Reading a nanobody interface on an FtsK gamma domain

The binder, a nanobody, covers a helical face and neighboring loops of its target, an FtsK gamma domain-containing protein from Anaerolineae. Every structure and binding effect described here is computed, and none is measured.

Target sequence: MNSTTNFEVTQDVRQKVIKFVIQNGFITNRQCRLLLGIGYGQAIALFRKLVESGELIREGKTSSVRYRLPIK

Starting nanobody: QVQLVESGGGLVQAGGSLRLSCAASGYTSSIDIYGWFRQAPGKEREGVAAMIVLSGFTLYADSVKGRFTISRDKGKNTVYLQMDSLKPEDTATYYCAASDTGRFWRGADHWGQGTQVTVSS

Modelled complex:
């Protein structure tokens, strides 16, 4: 119940996440939460927006889910 | 193979501006990321700016944010770094770089030969 839909995906937030991805190859929900200091649901909502916008793709299942740049 | 050729380096006074260019040629259709690194003598090479080709998204080192702008001319396959409000600590060899593996910042897959930028007090 601590997930909120009020979290705004600002340009600064997008830059932090994308920078992490190109440094490390991918980002997980846990890494995103640590990086941004946000909750699980907020990270899910953020990733949904980044995937919908075409900035990231989701790969893997369940405990192995991670996000990376779209394949060329 | 990919070739990257930088130009536009030189000597400039603090507070001034300089525009670097990077002409990309060869097999460039697979490039995911273009960007710039710099290396000052006795220091490690550091990422300065990056552009994700598919999204156009840009990233900057904190030390240059607000002063440097990366851009690209798709028609000429040329990447630029506009450097404004230059400081002596920006003095370095600047390298154009490209990645076809989706990774950048810690390193890149293709590198130019570098162009010298010197910012005097």
């Amino acid at each position: 119940m601590n997930s909120t839909t009020n979290f705004e995906v600002t340009q600064d937030v997008r830059q932090k996440v994308i920078k992490f991805v190109i440094q490390n190859g991918f980002i997980t929900n846990r890494q995103c939460r640590l990086l941004l200091g946000i909750g699980y649901g907020q990270a899910i909502a953020l990733f949904r927006k980044l995937v919908e916008s075409g900035e990231l793709i989701r790969e893997g299942k369940t405990s192995s889910v991670r996000y990376r740049l779209p394949i060329k | 193979q990919v070739q990257l050729v930088e130009s536009g380096g030189g000597l400039v006074q603090a507070g001034g501006s300089l525009r670097l260019s990077c002409a990309a040629s060869g097999y460039t259709s697979s490039i995911d990321i273009y960007g710039w690194f710099r290396q000052a003598p006795g220091k490690e090479r550091e990422g300065v700016a990056a552009m994700i080709v598919l999204s156009g998204f840009t990233l900057y080192a904190d030390s240059v944010k607000g002063r440097f702008t990366i851009s690209r001319d798709k028609g000429k396959n040329t990447v630029y770094l506009q450097m404004d409000s230059l400081k002596p600590e920006d003095t370095a060899t600047y390298y154009c770089a490209a990645s076809d593996t989706g990774r950048f910042w810690r390193g890149a897959d293709h590198w130019g030969q570098g162009t010298q930028v010197t910012v005097s007090s």

Numbering runs sequentially along each chain, without an antibody scheme. On the target helix, nonpolar I18 and I22 lie among polar and charged residues, while L69 and P70 offer more nonpolar surface in a loop. The nanobody initially meets this surface with all three of its binding loops, CDR1, CDR2 and CDR3. Each step edits the working design, meaning the best nanobody so far, and is judged against it.

Q: What follows from L to T at position 59 in CDR2, together with G to D at position 102 in CDR3?

A: The pair is expected to reduce affinity greatly and is not kept. Binder L59 rests against target Q15, I18, K19 and I22, while G102 grazes target V21, I22 and L69. The variant has no reliable pose. Both edits put polar groups beside nonpolar surface, so either could be responsible.

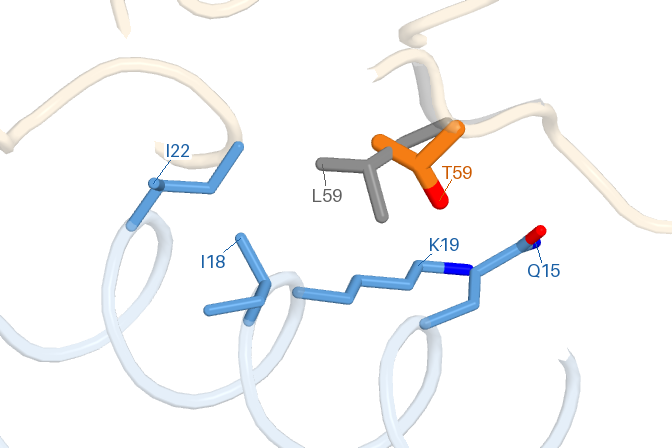
L to T at position 59, overlaid on the earlier pose near target Q15, I18, K19 and I22, with the old side chain gray, the new one orange and target residues blue. Each close-up shows one of several predicted models, with close polar atoms joined by dashes; the text follows the consensus of the predictions, so the two can differ.

Q: Suppose L to T at position 59 comes with W to N at position 105 in CDR3?

A: This is predicted to be strongly deleterious, and the working design stays. Binder W105 lies against target K19 and Q23, and the variant cannot be placed with confidence. Threonine and asparagine are smaller and more polar than the residues they replace, so lost coverage of the helix is a plausible cause.

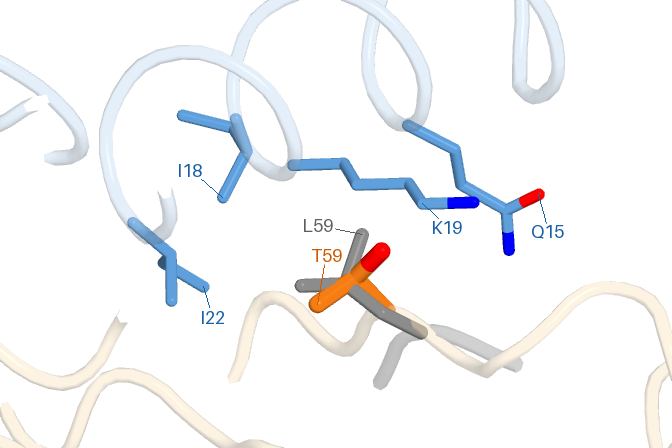
L to T at position 59, beside target Q15, I18, K19 and I22.

Q: How does R to K at position 103 in CDR3 fare?

A: It is predicted to be neutral and is not adopted. Lysine sits against target G25 as arginine does, and binder S29 gains a backbone hydrogen bond to target K72. Either long, positive side chain seems to serve here.

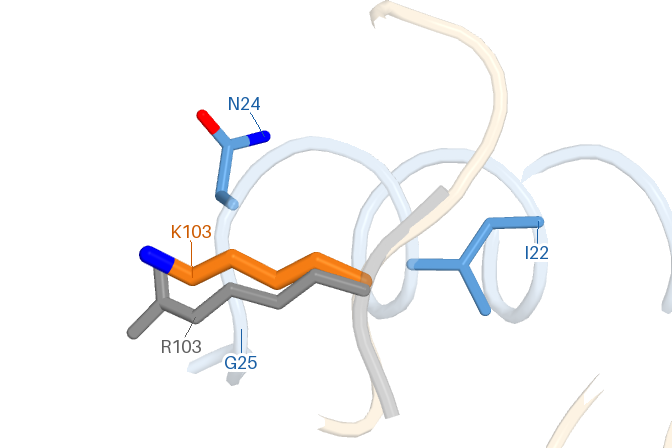
R to K at position 103, near target I22, N24 and G25.

Q: What about T to Q at position 101 with F to M at position 104, both in CDR3?

A: These edits are expected to hurt, so both are dropped. Binder T101 has no stable target contact, but F104 presses on target I22 and shares a backbone-to-backbone hydrogen bond with it. No dependable pose emerges afterward. Flexible methionine may hold that arrangement less well than a ring, though the glutamine could also contribute.

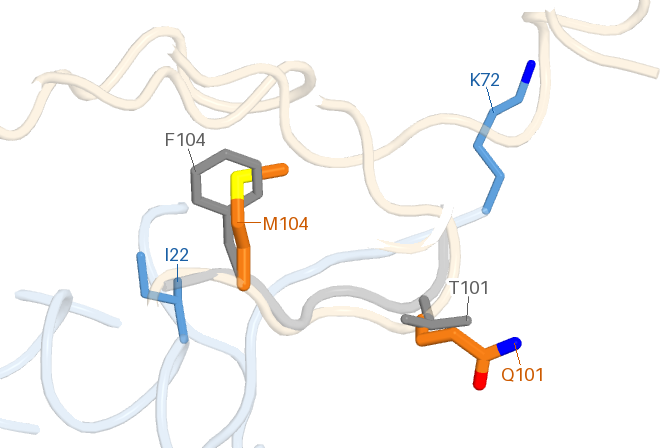
F to M at position 104 and T to Q at position 101, with target I22 and K72.

Q: What comes of F to E at position 57 in CDR2 plus W to S at position 105?

A: Affinity is expected to fall sharply, and neither edit stays. Binder F57 covers target Q11, R14, Q15 and I18, and W105 covers target K19 and Q23. The variant's placement is uncertain. Losing two aromatic side chains may strip away too much contact, and the new glutamate could be repelled by nearby target E55.

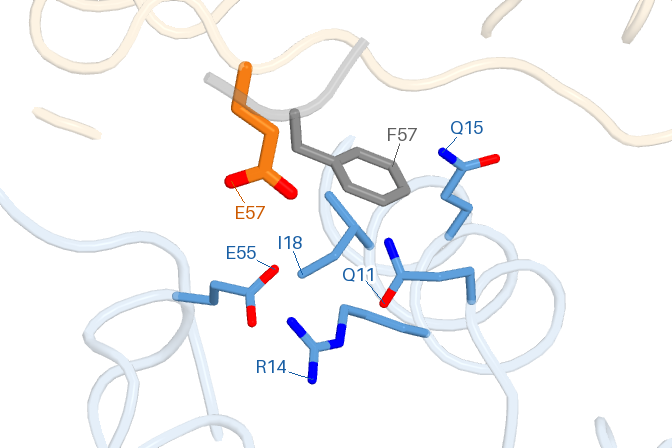
F to E at position 57, with target Q11, R14, Q15, I18 and E55.

Q: What is the effect of S to D at position 55 in CDR2?

A: The edit is predicted to be highly deleterious and is discarded. Binder S55 only brushes target E55, yet the variant lacks a trustworthy pose. Aspartate brings like charge close to that glutamate, but the loop may simply need a small residue here.

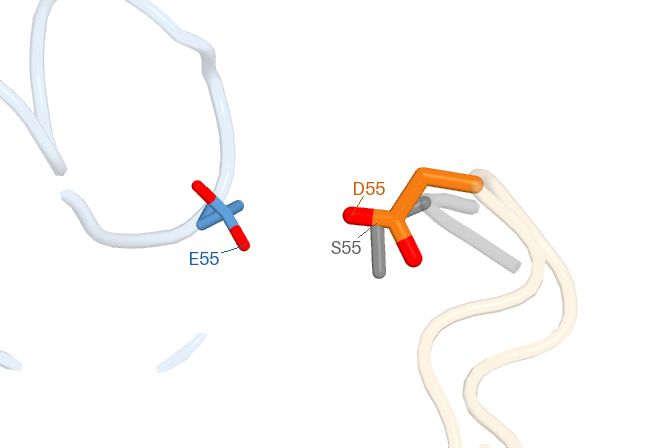
S to D at position 55, overlaid on the earlier pose beside target E55.

Q: What does G to D at position 102 do alone?

A: It is expected to reduce affinity and is left behind. Glycine's light contact with target V21, I22 and L69 gives way to an uncertain pose. A side chain may crowd this spot or restrict the loop. The loss is smaller than in the first step, suggesting that threonine at binder position 59 adds harm there.

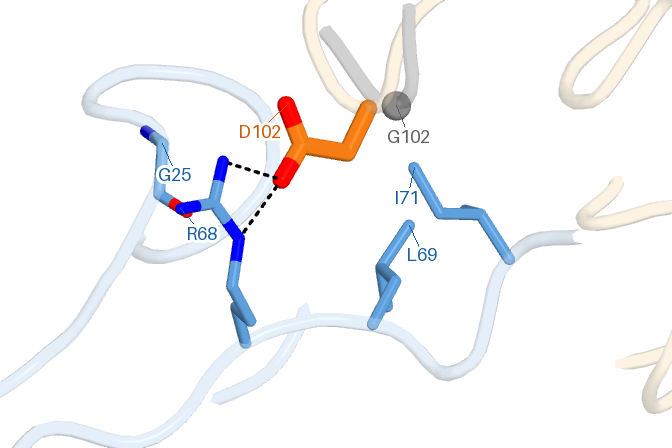
G to D at position 102, near target G25, R68, L69 and I71.

Q: Consider A to E at position 50 in CDR2. What happens?

A: This is expected to hurt badly, so alanine stays. Binder A50 just reaches target I22, and with glutamate the complex is not confidently modelled. A long, charged side chain is probably hard to accommodate beside that nonpolar residue.

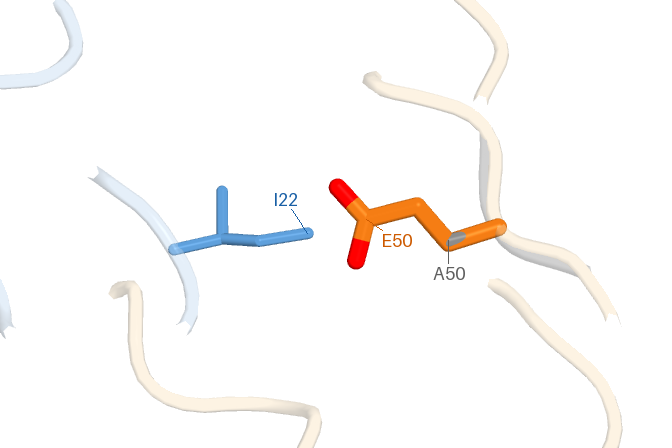
A to E at position 50, overlaid on the earlier pose beside target I22.

Q: How does G to P at position 102 compare with the working design?

A: Proline is predicted to be deleterious and is not retained. It settles against target L69, which glycine merely skims, but binder I52 loses contact with target I18. Since both an acidic and a nonpolar replacement fare worse, glycine's small size or backbone freedom probably matters.

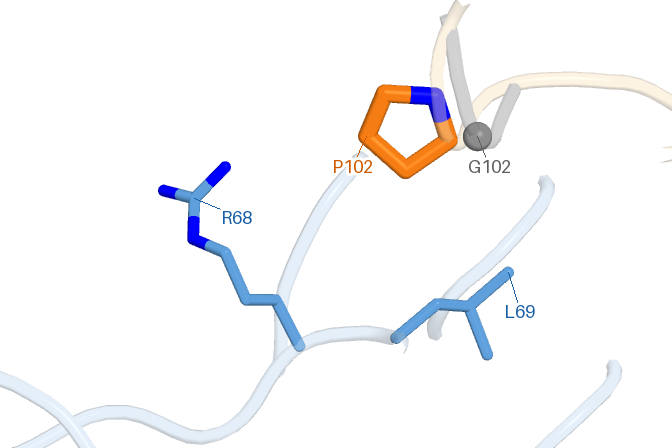
G to P at position 102, with target R68 and L69.

Q: What results from L to E at position 59?

A: A large drop in affinity is expected, and leucine remains. Its contacts with target Q15, I18, K19 and I22 give way to no convincing pose. Glutamate could in principle pair with target K19, but covering the two isoleucines with a nonpolar side chain appears more valuable.

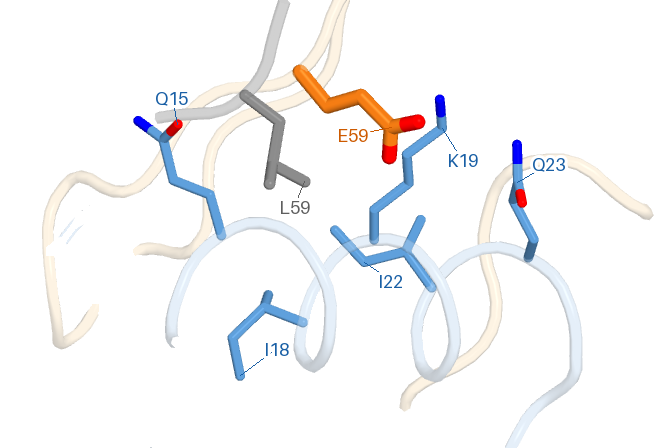
L to E at position 59, among target Q15, I18, K19, I22 and Q23.

Q: What if CDR3 takes R to E at position 103 and R to K at position 106?

A: Together they are expected to hurt, and they are set aside. Binder R103 touches target G25, and R106 hydrogen-bonds to target N24. The variant has no secure placement. One edit reverses a charge and the other removes arginine's branched hydrogen-bonding tip, and their effects cannot be separated.

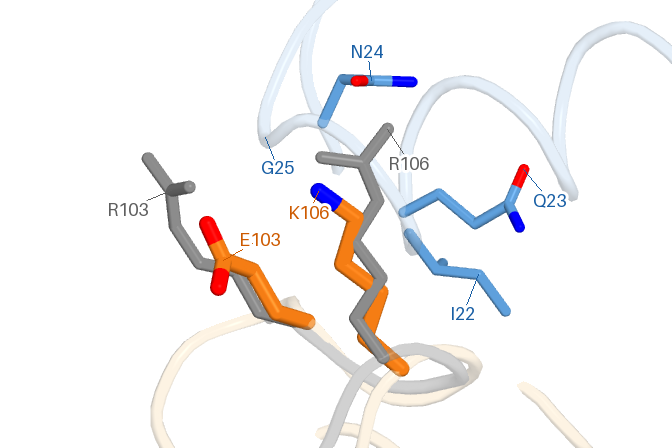
R to E at position 103 and R to K at position 106, near target I22, Q23, N24 and G25.

Q: What follows from F to R at position 57 with R to K at position 103?

A: The pair is expected to enhance affinity, and both edits enter the working design. Binder R57 keeps phenylalanine's contact with target I18, hydrogen-bonds to target Q11 and forms a salt bridge with target E55. These gains apparently outweigh the like charge of nearby target R14 and the lost contact between binder I52 and target I18. Binder K103 still meets target G25 and is predicted to be neutral alone, so R57 is the likely source of the benefit.

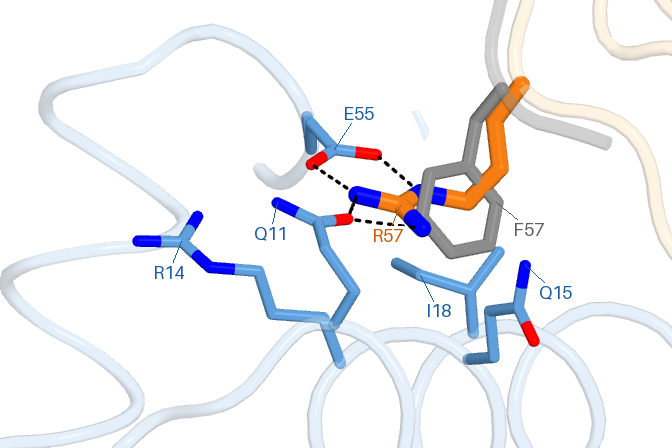
F to R at position 57, with target Q11, R14, Q15, I18 and E55.

Q: How about D to N at position 32 in CDR1 with W to L at position 105?

A: This combination is expected to help and is carried forward. Binder position 32 loses its charge and shifts its faint contact from target K72 to I71. Leucine covers target K19, I22 and Q23, as tryptophan does in the preceding design, so a large ring seems unnecessary. Binder R57 gains contact and a hydrogen bond with target Q15 and stops packing against target E55, though the salt bridge remains. Binder L59 loses target I22. Neither edit can be credited separately.

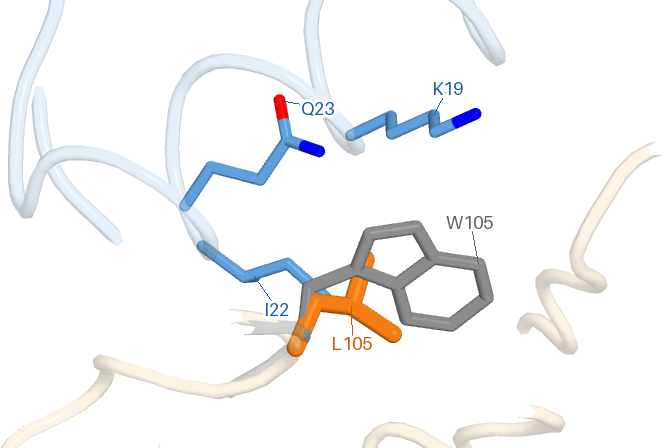
W to L at position 105, beside target K19, I22 and Q23.

Q: What does S to H at position 55 bring?

A: Histidine is expected to lower affinity steeply and is rejected. Serine's slight touch on target E55 is replaced by an unreliable pose. Histidine is not acidic, so repulsion cannot explain both edits tried here. Limited room or a role for serine in shaping the loop would fit both, although the contacts do not settle it.

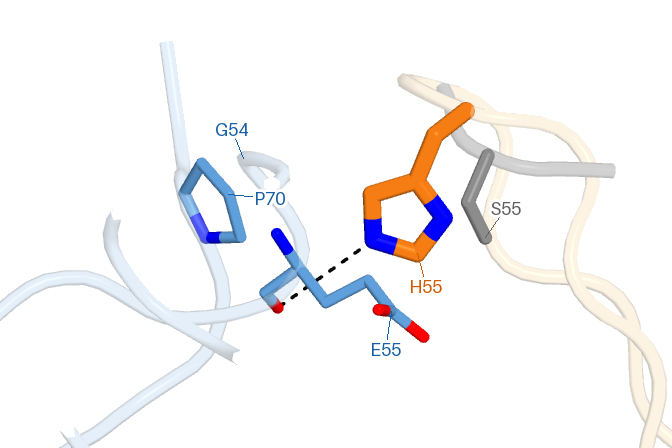
S to H at position 55, near target G54, E55 and P70.

Q: What happens with A to G at position 50 and L to I at position 105?

A: The edits are predicted to be strongly deleterious and are not kept. Binder A50 lightly contacts target I22, L105 lies on target K19, I22 and Q23, and the variant's pose is unresolved. Glycine removes a methyl group and loosens the backbone, while isoleucine branches closer to the backbone than leucine. Either might spoil the fit around target I22.

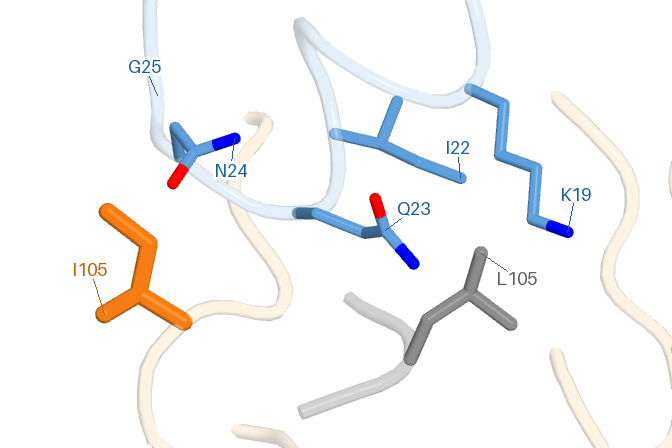
L to I at position 105, overlaid on the earlier pose near target K19, I22, Q23, N24 and G25.

Q: What comes of R to G at position 57 with L to F at position 59?

A: The pair is expected to hurt severely, leaving the working design unchanged. Glycine makes no lasting contact, giving up arginine's bonds to target Q11, Q15 and E55 and its packing on target I18. Binder F59 touches target K19 and I22 but loses leucine's contacts with target Q15 and I18. Elsewhere, binder N32 gains packing on target I71 and R106 loses it on target Q23. Uncovering this part of the helix probably explains much of the loss.

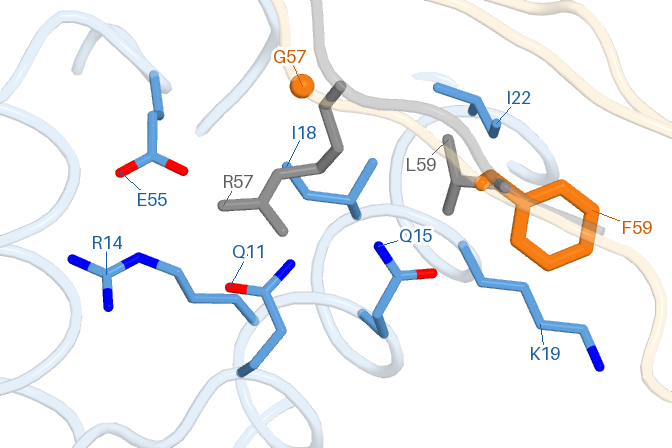
L to F at position 59 and R to G at position 57, with target Q11, R14, Q15, I18, K19, I22 and E55.

Q: What is the outcome of T to G at position 101?

A: Glycine is predicted to be beneficial and joins the working design. Both residues only skim target I71, so the local contact explains little. Farther away, binder L59 regains target I22, Y60 makes a backbone hydrogen bond to target K19, and R57 trades packing on target Q15 for E55. A more flexible CDR3 may let the whole nanobody settle better.

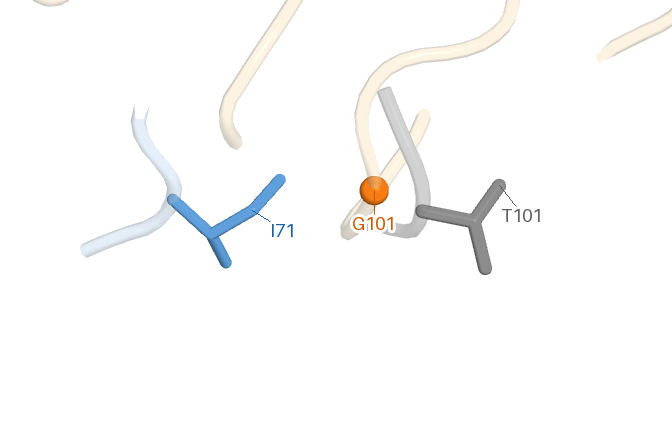
T to G at position 101, beside target I71.

Q: How do L to I at position 54 and L to D at position 59, both in CDR2, fare?

A: They are expected to reduce affinity substantially and are dropped. Binder L54 rests on target P70 and K72, and L59 on target Q15, I18, K19 and I22. The variant gives no credible pose. Aspartate probably repeats glutamate's mismatch at position 59, while the effect of isoleucine remains unknown.

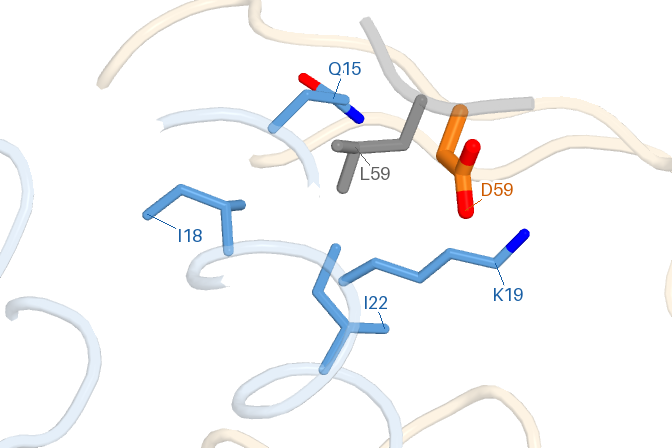
L to D at position 59, with target Q15, I18, K19 and I22.

The best design overall carries D to N at position 32, F to R at position 57, T to G at position 101, R to K at position 103 and W to L at position 105. It is predicted to bind far better than the starting nanobody, with a confidently modelled interface.

Final nanobody: QVQLVESGGGLVQAGGSLRLSCAASGYTSSINIYGWFRQAPGKEREGVAAMIVLSGRTLYADSVKGRFTISRDKGKNTVYLQMDSLKPEDTATYYCAASDGGKFLRGADHWGQGTQVTVSS

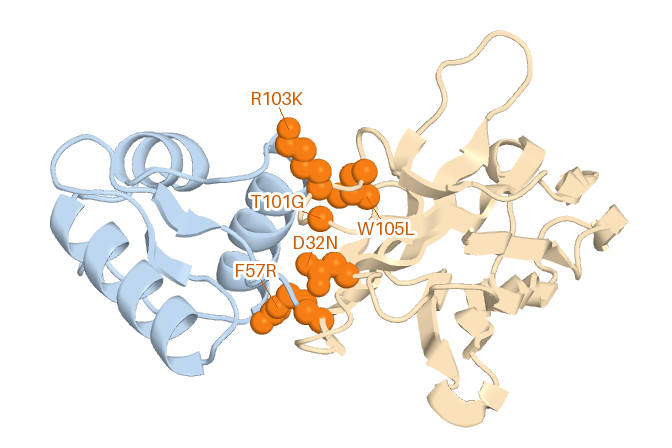
The whole final complex, with the target pale blue, the binder pale orange and side chains that differ from the start as orange spheres.

The predictions favor nonpolar cover over target I18, I22 and L69. Leucine at binder position 59 has the clearest support, with I33, I52, F104 and L105 completing the patch. At binder position 57 they favor arginine, whose stem lies on target I18 while its tip reaches target Q11 and E55.

Polar contacts surround this core in the final model. Binder R106 hydrogen-bonds to target N24, CDR1 bonds to target P70 and K72, and framework D62 and K65 form salt bridges with target K19 and D12, respectively. None of these residues is edited in isolation.

The predictions also favor small residues where the binder makes only light contact: alanine at 50, serine at 55, and glycine at 101 and 102. They argue against acidic side chains at binder positions 50, 55, 59 and 102, histidine at 55, proline at 102, and combinations of edits that take nonpolar cover off the target helix.